# Side-chain changes in a nanobody against bacterial glutaredoxin

The target was a bacterial glutaredoxin: MQKVVIYTKPDCPYCADAKELFTKKGVQFEEIQVDKNPEKLQEMVKLSNRRSVPQIFINNKSIGGFEELSKLATSGELDTLLKTE

The starting nanobody, numbered sequentially along its chain, was: EVQLVESGGGLVQPGGSLRLSCAASGFTFSFYIMSWVRQAPGKGLEWIGRIGVLDFLHYNPSLQSLVTISRDNSKNTLYLQMNSLRAEDTATYYCARDDEGTEGAMDYWGQGTTVTVSS

Backbone model:
Amino acid sequence: MQKVVIYTKPDCPYCADAKELFTKKGVQFEEIQVDKNPEKLQEMVKLSNRRSVPQIFINNKSIGGFEELSKLATSGELDTLLKTE
Amino acid sequence: EVQLVESGGGLVQPGGSLRLSCAASGFTFSFYIMSWVRQAPGKGLEWIGRIGVLDFLHYNPSLQSLVTISRDNSKNTLYLQMNSLRAEDTATYYCARDDEGTEGAMDYWGQGTTVTVSS
Repeated sequence: MQKVVIYTKPDCPYCADAKELFTKKGVQFEEIQVDKNPEKLQEMVKLSNRRSVPQIFINNKSIGGFEELSKLATSGELDTLLKTE
Repeated sequence: EVQLVESGGGLVQPGGSLRLSCAASGFTFSFYIMSWVRQAPGKGLEWIGRIGVLDFLHYNPSLQSLVTISRDNSKNTLYLQMNSLRAEDTATYYCARDDEGTEGAMDYWGQGTTVTVSS
């Protein structure tokens, strides 16, 4: 079972596009909003070494933010990562 | 230096159509979400819509039937197609670049192009 987690905040266009990408691929994901939850923000920073959203994890591995995600999507590597079960 | 330059505004009759352009320079255009915003005389800013890096479109619901946003990454240009224009669409139209950070603000704006819809 592939596990996708996205750290987000409300009113974040790049976060919205990241979620739309997984939705269009039929991939379920857990969304963790960090804007009013300092503990989840700290968790994101610890796991990604970044404070910016979105931050994307697949099977507990940090993919990075939207730039990294979009490169994987464009190259076709994202589909490969999502099939590795 | 980031620059955004709108063009294509002018006088148009009610019911007419107009295509605005926004030429971008000083950054990698294809990596950014881009928005259109307008301001009618004496009014506040009204967000029109945006187009994402993967070409995902989001529109202000009140304007969705009147506008179409597109981009051409090979020309570093953002477009706004407007149809069935009315006097209430008279405004200055701005393109803006959406910031990558957690703030979600539009960080760079063009100077705007003015559209006047009048008989």

All structures and shifts in binding described here were predicted by a computational model, and none was measured.

## Step 1: F31N

The predicted effect of F31N on binding was favorable. In CDR1, phenylalanine had only grazed target Y14 and E67, and asparagine grazed Y14 alone. A small polar residue may have suited this peripheral site better than a largely unused ring. The contacts did not explain the gain, especially as binder E100 now lay near the like charge of target E67. The variant became the template, the design on which further changes were made.

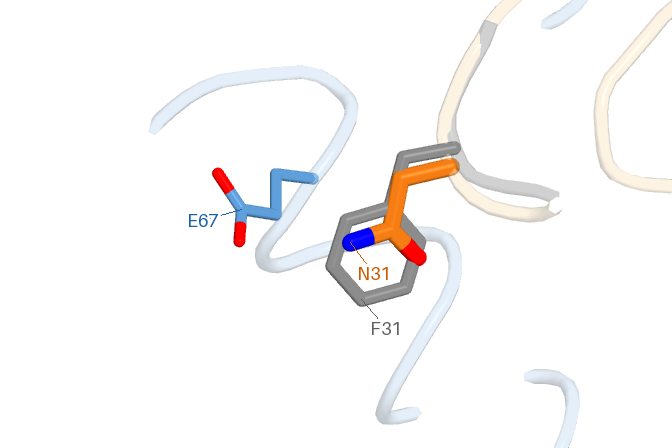
F31N beside target E67, with the old side chain in gray, the new one in orange and the target in blue. The close-ups each come from a single predicted structure, whose polar contacts are dashed; the text follows the consensus of the predictions, so the two can differ.

## Step 2: H58N

After H58N, the binder showed a large loss in predicted affinity relative to the template. The CDR2 histidine had formed hydrogen bonds with target D17 and E20, whereas the variant could not be placed reliably on the target. Asparagine can also donate hydrogen bonds, but it may have been too short to reach these carboxylates. H58 stayed.

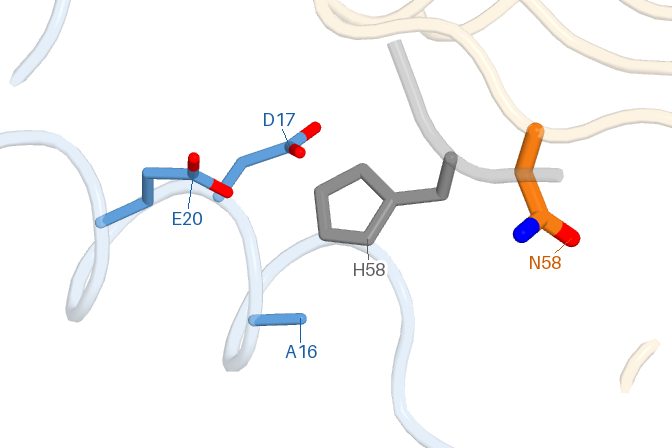
H58N with target A16, D17 and E20.

## Step 3: E103D

For E103D, computed binding increased. The CDR3 glutamate had made no consistent contact, while aspartate lightly touched target K9 and D11. Binder E100 also no longer sat close to target E67. The shorter acid may have been better placed near the lysine, or may have helped the loop ease a repulsion. E103D joined F31N in the template.

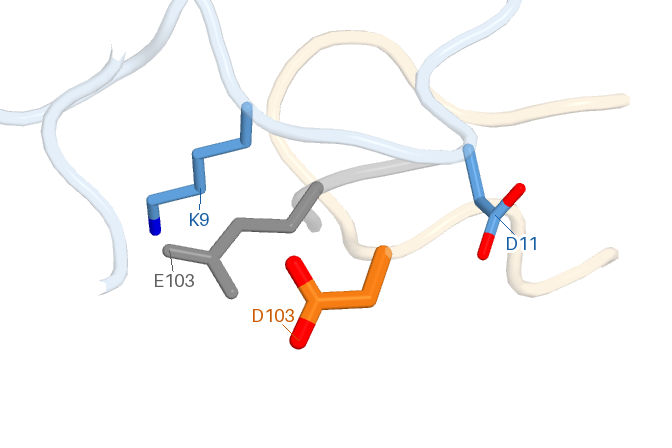
E103D with target K9 and D11.

## Step 4: G101M

The modelled interaction of the G101M variant kept about the strength of the template. Glycine and methionine alike only brushed target S52 from CDR3. The long hydrophobic side chain apparently found no surface to bury itself against, and G101 was retained.

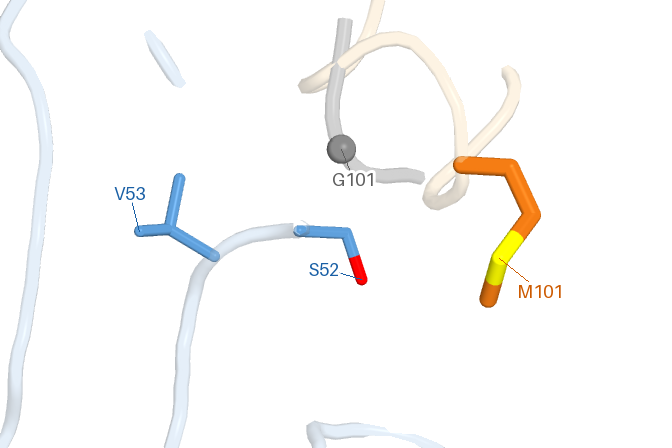
G101M near target S52 and V53.

## Step 5: I33F

The predicted effect of I33F was strongly detrimental. In CDR1, isoleucine had rested against target P13 and Y14 and made a backbone hydrogen bond to Y14. With phenylalanine, no dependable bound arrangement emerged. A broad, rigid ring probably did not fit the space beside those target residues, and the template kept I33.

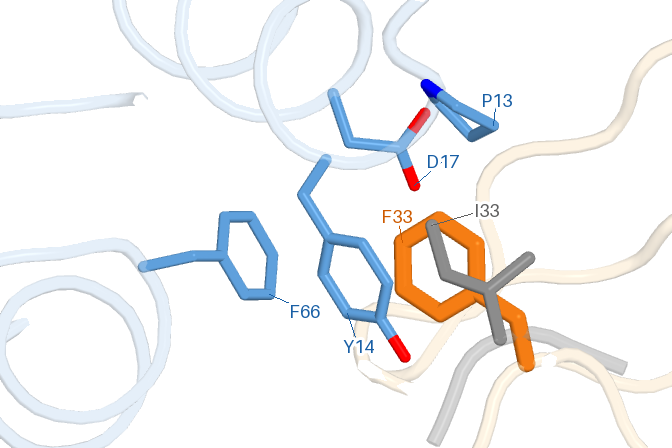
I33F among target P13, Y14, D17 and F66.

## Step 6: F56L

After F56L, expected affinity fell far below that of the template. The CDR2 phenylalanine had lain along a target helix, against D17, E20, L21 and K24; even charged residues offer a ring the carbon portions of their side chains. The placement of the leucine variant was uncertain. Hydrophobic character alone seemed insufficient without the wide, flat ring, and F56 remained.

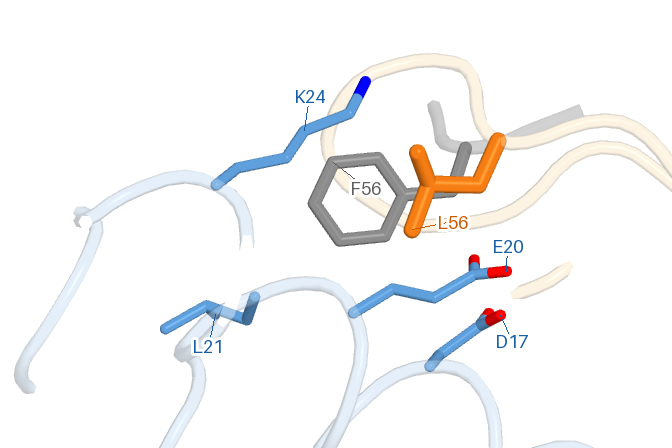
F56L with target D17, E20, L21 and K24.

## Step 7: D98L

D98L brought an increase in predicted binding. The CDR3 aspartate had made a backbone hydrogen bond to target Y14. Leucine preserved that bond and added packing against target P13. The gain plausibly came from setting a nonpolar side chain against the proline ring, in place of a charge that is costly to remove from water. D98L was carried forward with F31N+E103D.

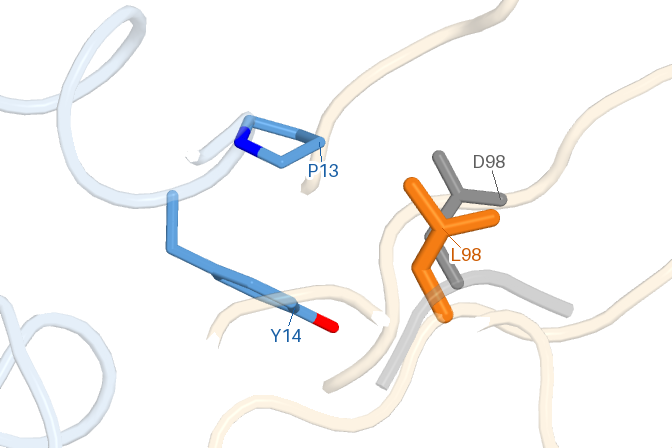
D98L beside target P13 and Y14.

## Step 8: E100K

The modelled interaction of the E100K variant lost much of the template's strength. In the template, this CDR3 glutamate nestled against target Y14, P54 and F66 and formed hydrogen bonds with the backbone of F66 and E67. Lysine kept the Y14 contact and made a salt bridge with target E67, but lost the rest. Binder D103 also lost the packing and hydrogen bond it had by then made with target V53.

A carboxylate can accept hydrogen bonds from backbone amides, which lysine cannot, and the salt bridge was apparently a poor substitute. E100 stayed.

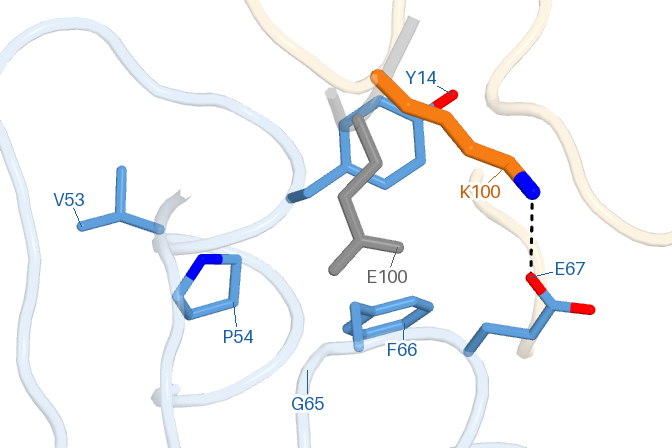
E100K among target Y14, V53, P54, G65, F66 and E67.

## Step 9: F56N

The effect of F56N on computed binding was severely detrimental. The change removed the CDR2 ring that had covered target D17, E20, L21 and K24, and left no trustworthy model of the complex. Since polar asparagine and nonpolar leucine both fared badly, the size and shape of phenylalanine probably mattered. The template kept F56.

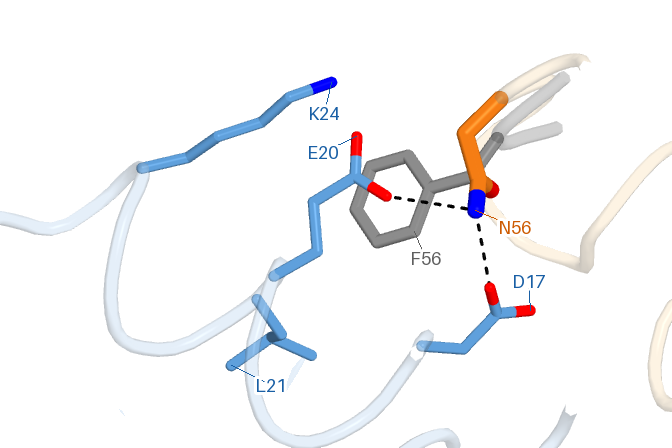
F56N with target D17, E20, L21 and K24.

## Step 10: L54F

After L54F, predicted affinity was roughly level with the template. The CDR2 leucine had leaned on target L21, F66 and S70, and phenylalanine kept these contacts while also reaching A73. This largely hydrophobic patch seemed to accept either side chain without rewarding the extra bulk. The change was not adopted.

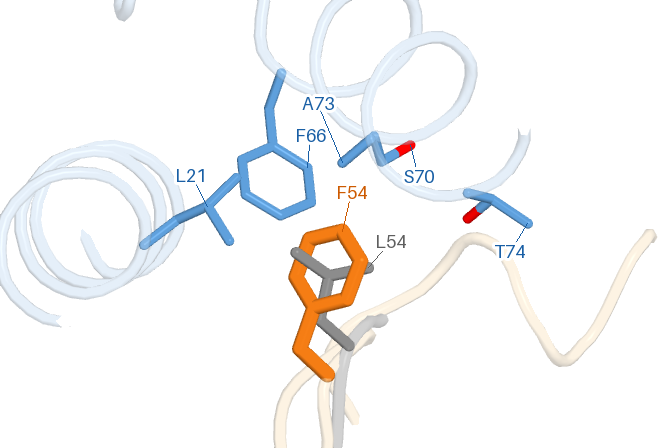
L54F with target L21, F66, S70, A73 and T74.

## Step 11: R50H

For R50H, computed binding decreased sharply. The CDR2 arginine had lain against target P13. Histidine did so too and added a hydrogen bond to target D17, as did binder H58. These contacts did not account for the loss, although arginine's positive charge may have been useful near the acidic target helix, and histidine is mostly neutral. R50 was retained.

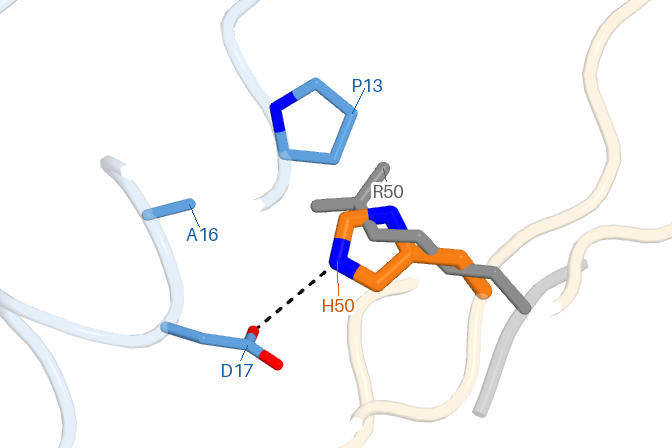
R50H near target P13, A16 and D17.

## Step 12: I33M

The interaction of the I33M variant was predicted to be about as strong as the template's. Methionine preserved the CDR1 packing against target P13 and Y14 and the backbone hydrogen bond to Y14, and it extended to target D17. Its flexible chain could presumably adapt where phenylalanine could not. With no clear gain, I33 stayed.

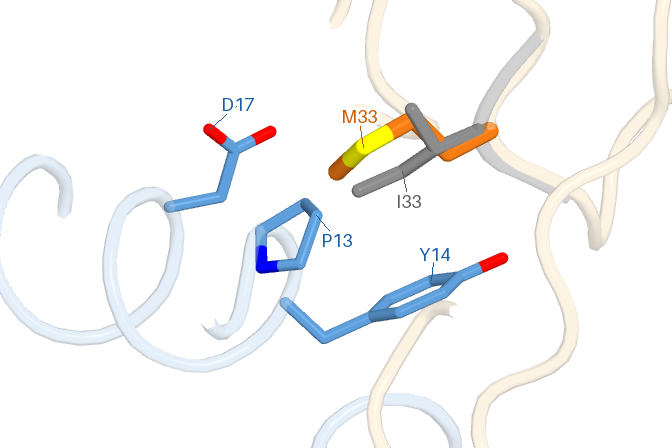
I33M with target P13, Y14 and D17.

## Step 13: N31K

The predicted effect of N31K was essentially neutral. In the template, the CDR1 asparagine only skimmed target Y14 and E67. Lysine formed a salt bridge with E67 but also approached the positive charge of target K71. Attraction and repulsion may have offset each other, and exposed salt bridges often contribute little in any case. N31 remained.

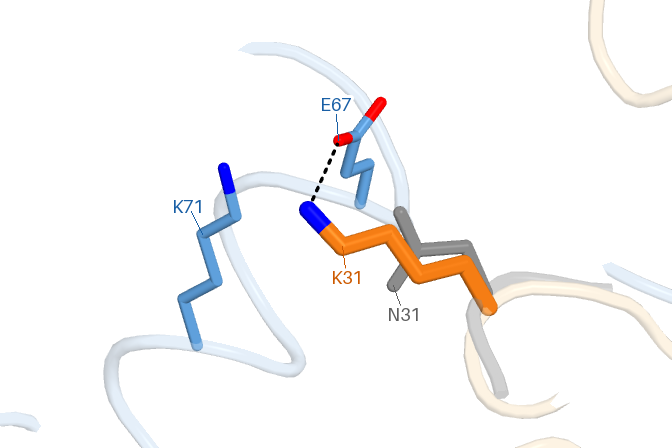
N31K near target E67 and K71.

## Step 14: E100Y

After E100Y, the binder showed a steep drop in expected affinity. Tyrosine lay against target Y14, F66 and E67, and binder L98 gained contact with Y14. However, glutamate's contact with target P54 and its hydrogen bonds to the backbone of F66 and E67 were gone. Lysine had forfeited the same interactions, which suggested that they were central to this CDR3 position. The template kept E100.

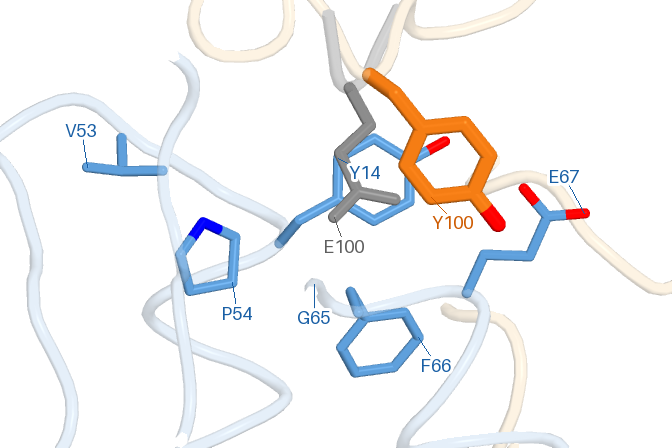
E100Y among target Y14, V53, P54, G65, F66 and E67.

## Step 15: G104R

G104R produced a large decrease in predicted binding. The CDR3 glycine had sat at the fringe of target P13 and Y14, and arginine found no lasting partner. Binder E100 lost contact with target F66, while binder D103 lost its packing and hydrogen bond with target V53. Glycine's small size or backbone freedom probably helped the loop seat these neighbors. G104 stayed.

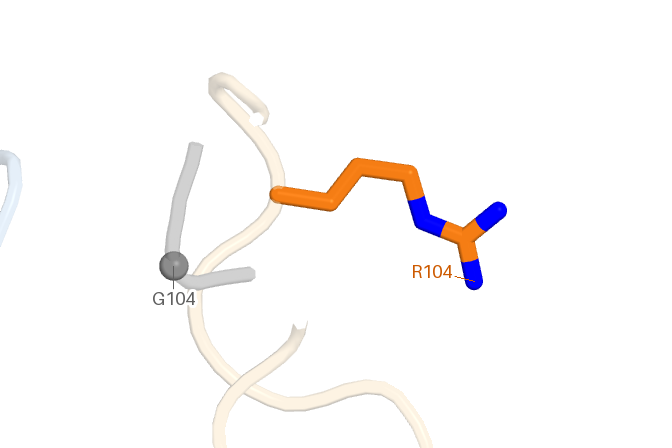
G104R, with the old binder laid onto the new pose and no target residue close enough to be drawn.

## Step 16: G52N

The modelled interaction of the G52N variant was far weaker than the template's. The CDR2 glycine had made only a glancing contact with target D17, whereas asparagine hydrogen-bonded to it and pressed against both D17 and F66. Binder R50 gained a salt bridge with D17, and binder L98 and E100 gained contacts with target Y14 and G65, respectively. Binder F56, however, lost its contact with D17.

The contacts alone did not explain so large a loss. A side chain here may have crowded the interface or strained the loop, and G52 was retained.

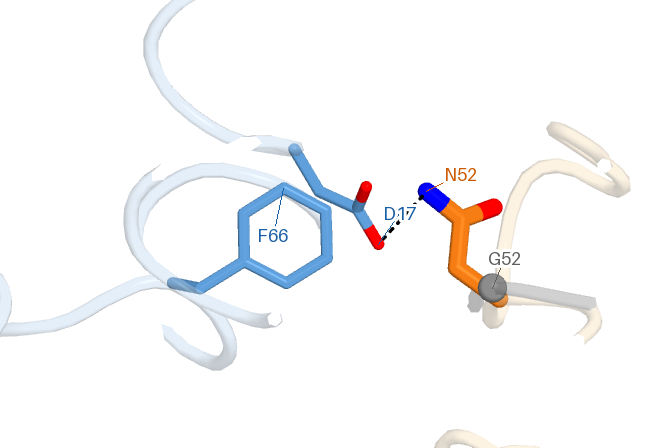
G52N with target D17 and F66.

## Step 17: L54E

The computed effect of L54E on binding was highly unfavorable. Glutamate kept the CDR2 leucine's contact with target L21 and formed a salt bridge with K24, but gave up F66 and S70. Target D17 gained packing from binder I33 and a backbone hydrogen bond with binder V53, while binder D103 lost its hold on target V53. Given that phenylalanine had been tolerated, the patch appeared to need hydrophobic cover. L54 stayed.

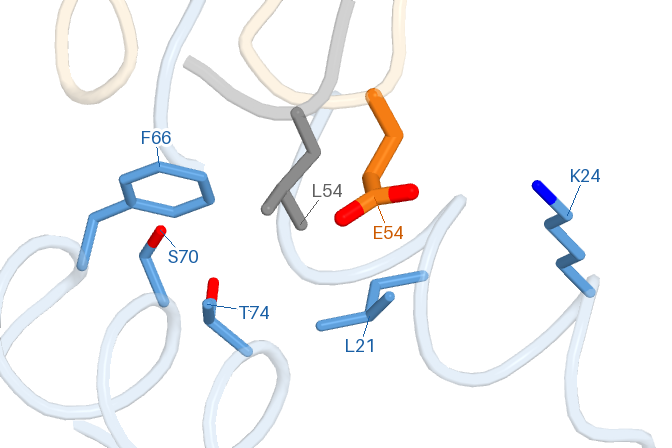
L54E with target L21, K24, F66, S70 and T74.

## Step 18: I33Y

After I33Y, predicted affinity lay far below the template's. Isoleucine had fitted against target P13 and Y14 with a backbone hydrogen bond to Y14, but the tyrosine variant had no well-defined position on the target. As with phenylalanine, a rigid ring was probably too bulky for a CDR1 site that accepted methionine. I33 remained.

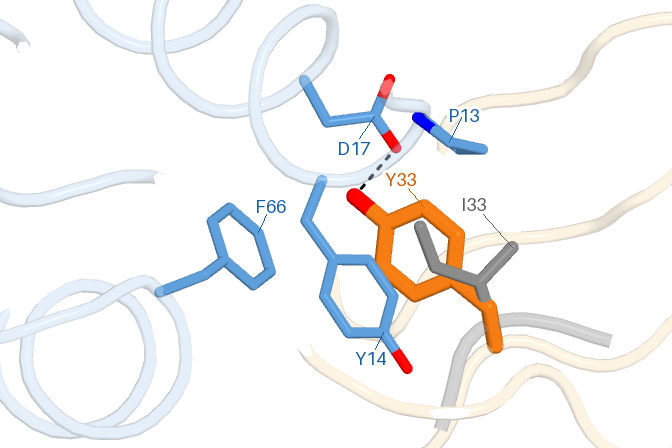
I33Y among target P13, Y14, D17 and F66.

## Step 19: D103F

For D103F, computed binding decreased. In the template, the CDR3 aspartate lay against target K9 and V53, with a salt bridge to K9 and a hydrogen bond to the V53 backbone. Phenylalanine preserved the packing but could make neither polar interaction, and binder E100 lost its hydrogen bond to the backbone of target E67. The carboxylate thus seemed to add something that packing could not replace. D103 was kept.

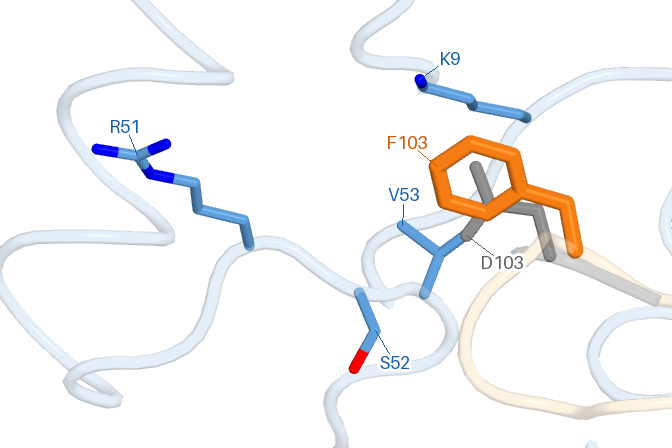
D103F with target K9, R51, S52 and V53.

## The final design: F31N+D98L+E103D

The best design in the series carried F31N+D98L+E103D and was predicted to bind far better than the starting nanobody, with a confidently modelled interface.

Its sequence was: EVQLVESGGGLVQPGGSLRLSCAASGFTFSNYIMSWVRQAPGKGLEWIGRIGVLDFLHYNPSLQSLVTISRDNSKNTLYLQMNSLRAEDTATYYCARLDEGTDGAMDYWGQGTTVTVSS

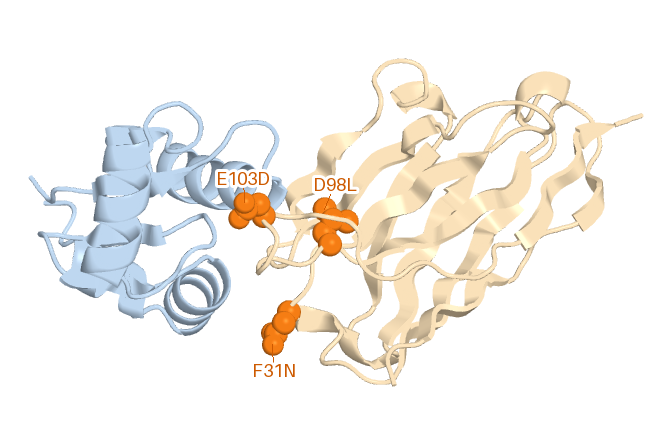
The whole final complex, with the target in pale blue, the binder in pale orange and the side chains of F31N+D98L+E103D as orange spheres.

## What the predictions favored for this target

Around target P13 and Y14, the predictions favored nonpolar, nonaromatic side chains: isoleucine or methionine at binder position 33 and leucine at 98. In CDR2, they favored arginine at 50, phenylalanine at 56 along the target helix, and histidine at 58 within reach of target E20. Leucine or phenylalanine at 54 covered target L21 and F66, with binder V53, which was never varied, also resting on F66.

In CDR3, the preferred polar anchors were acids: glutamate at 100 for the backbone of target F66 and E67, and aspartate at 103 for target K9 and the V53 backbone. At the edge of the interface, binder position 31 did better with a polar side chain than with phenylalanine.

The predictions argued against aromatic rings at binder position 33, smaller residues at 56 or 58, an acid at 54, and larger side chains in place of G52 or G104. They also disfavored trading hydrophobic cover or hydrogen bonds to the target backbone for a new salt bridge.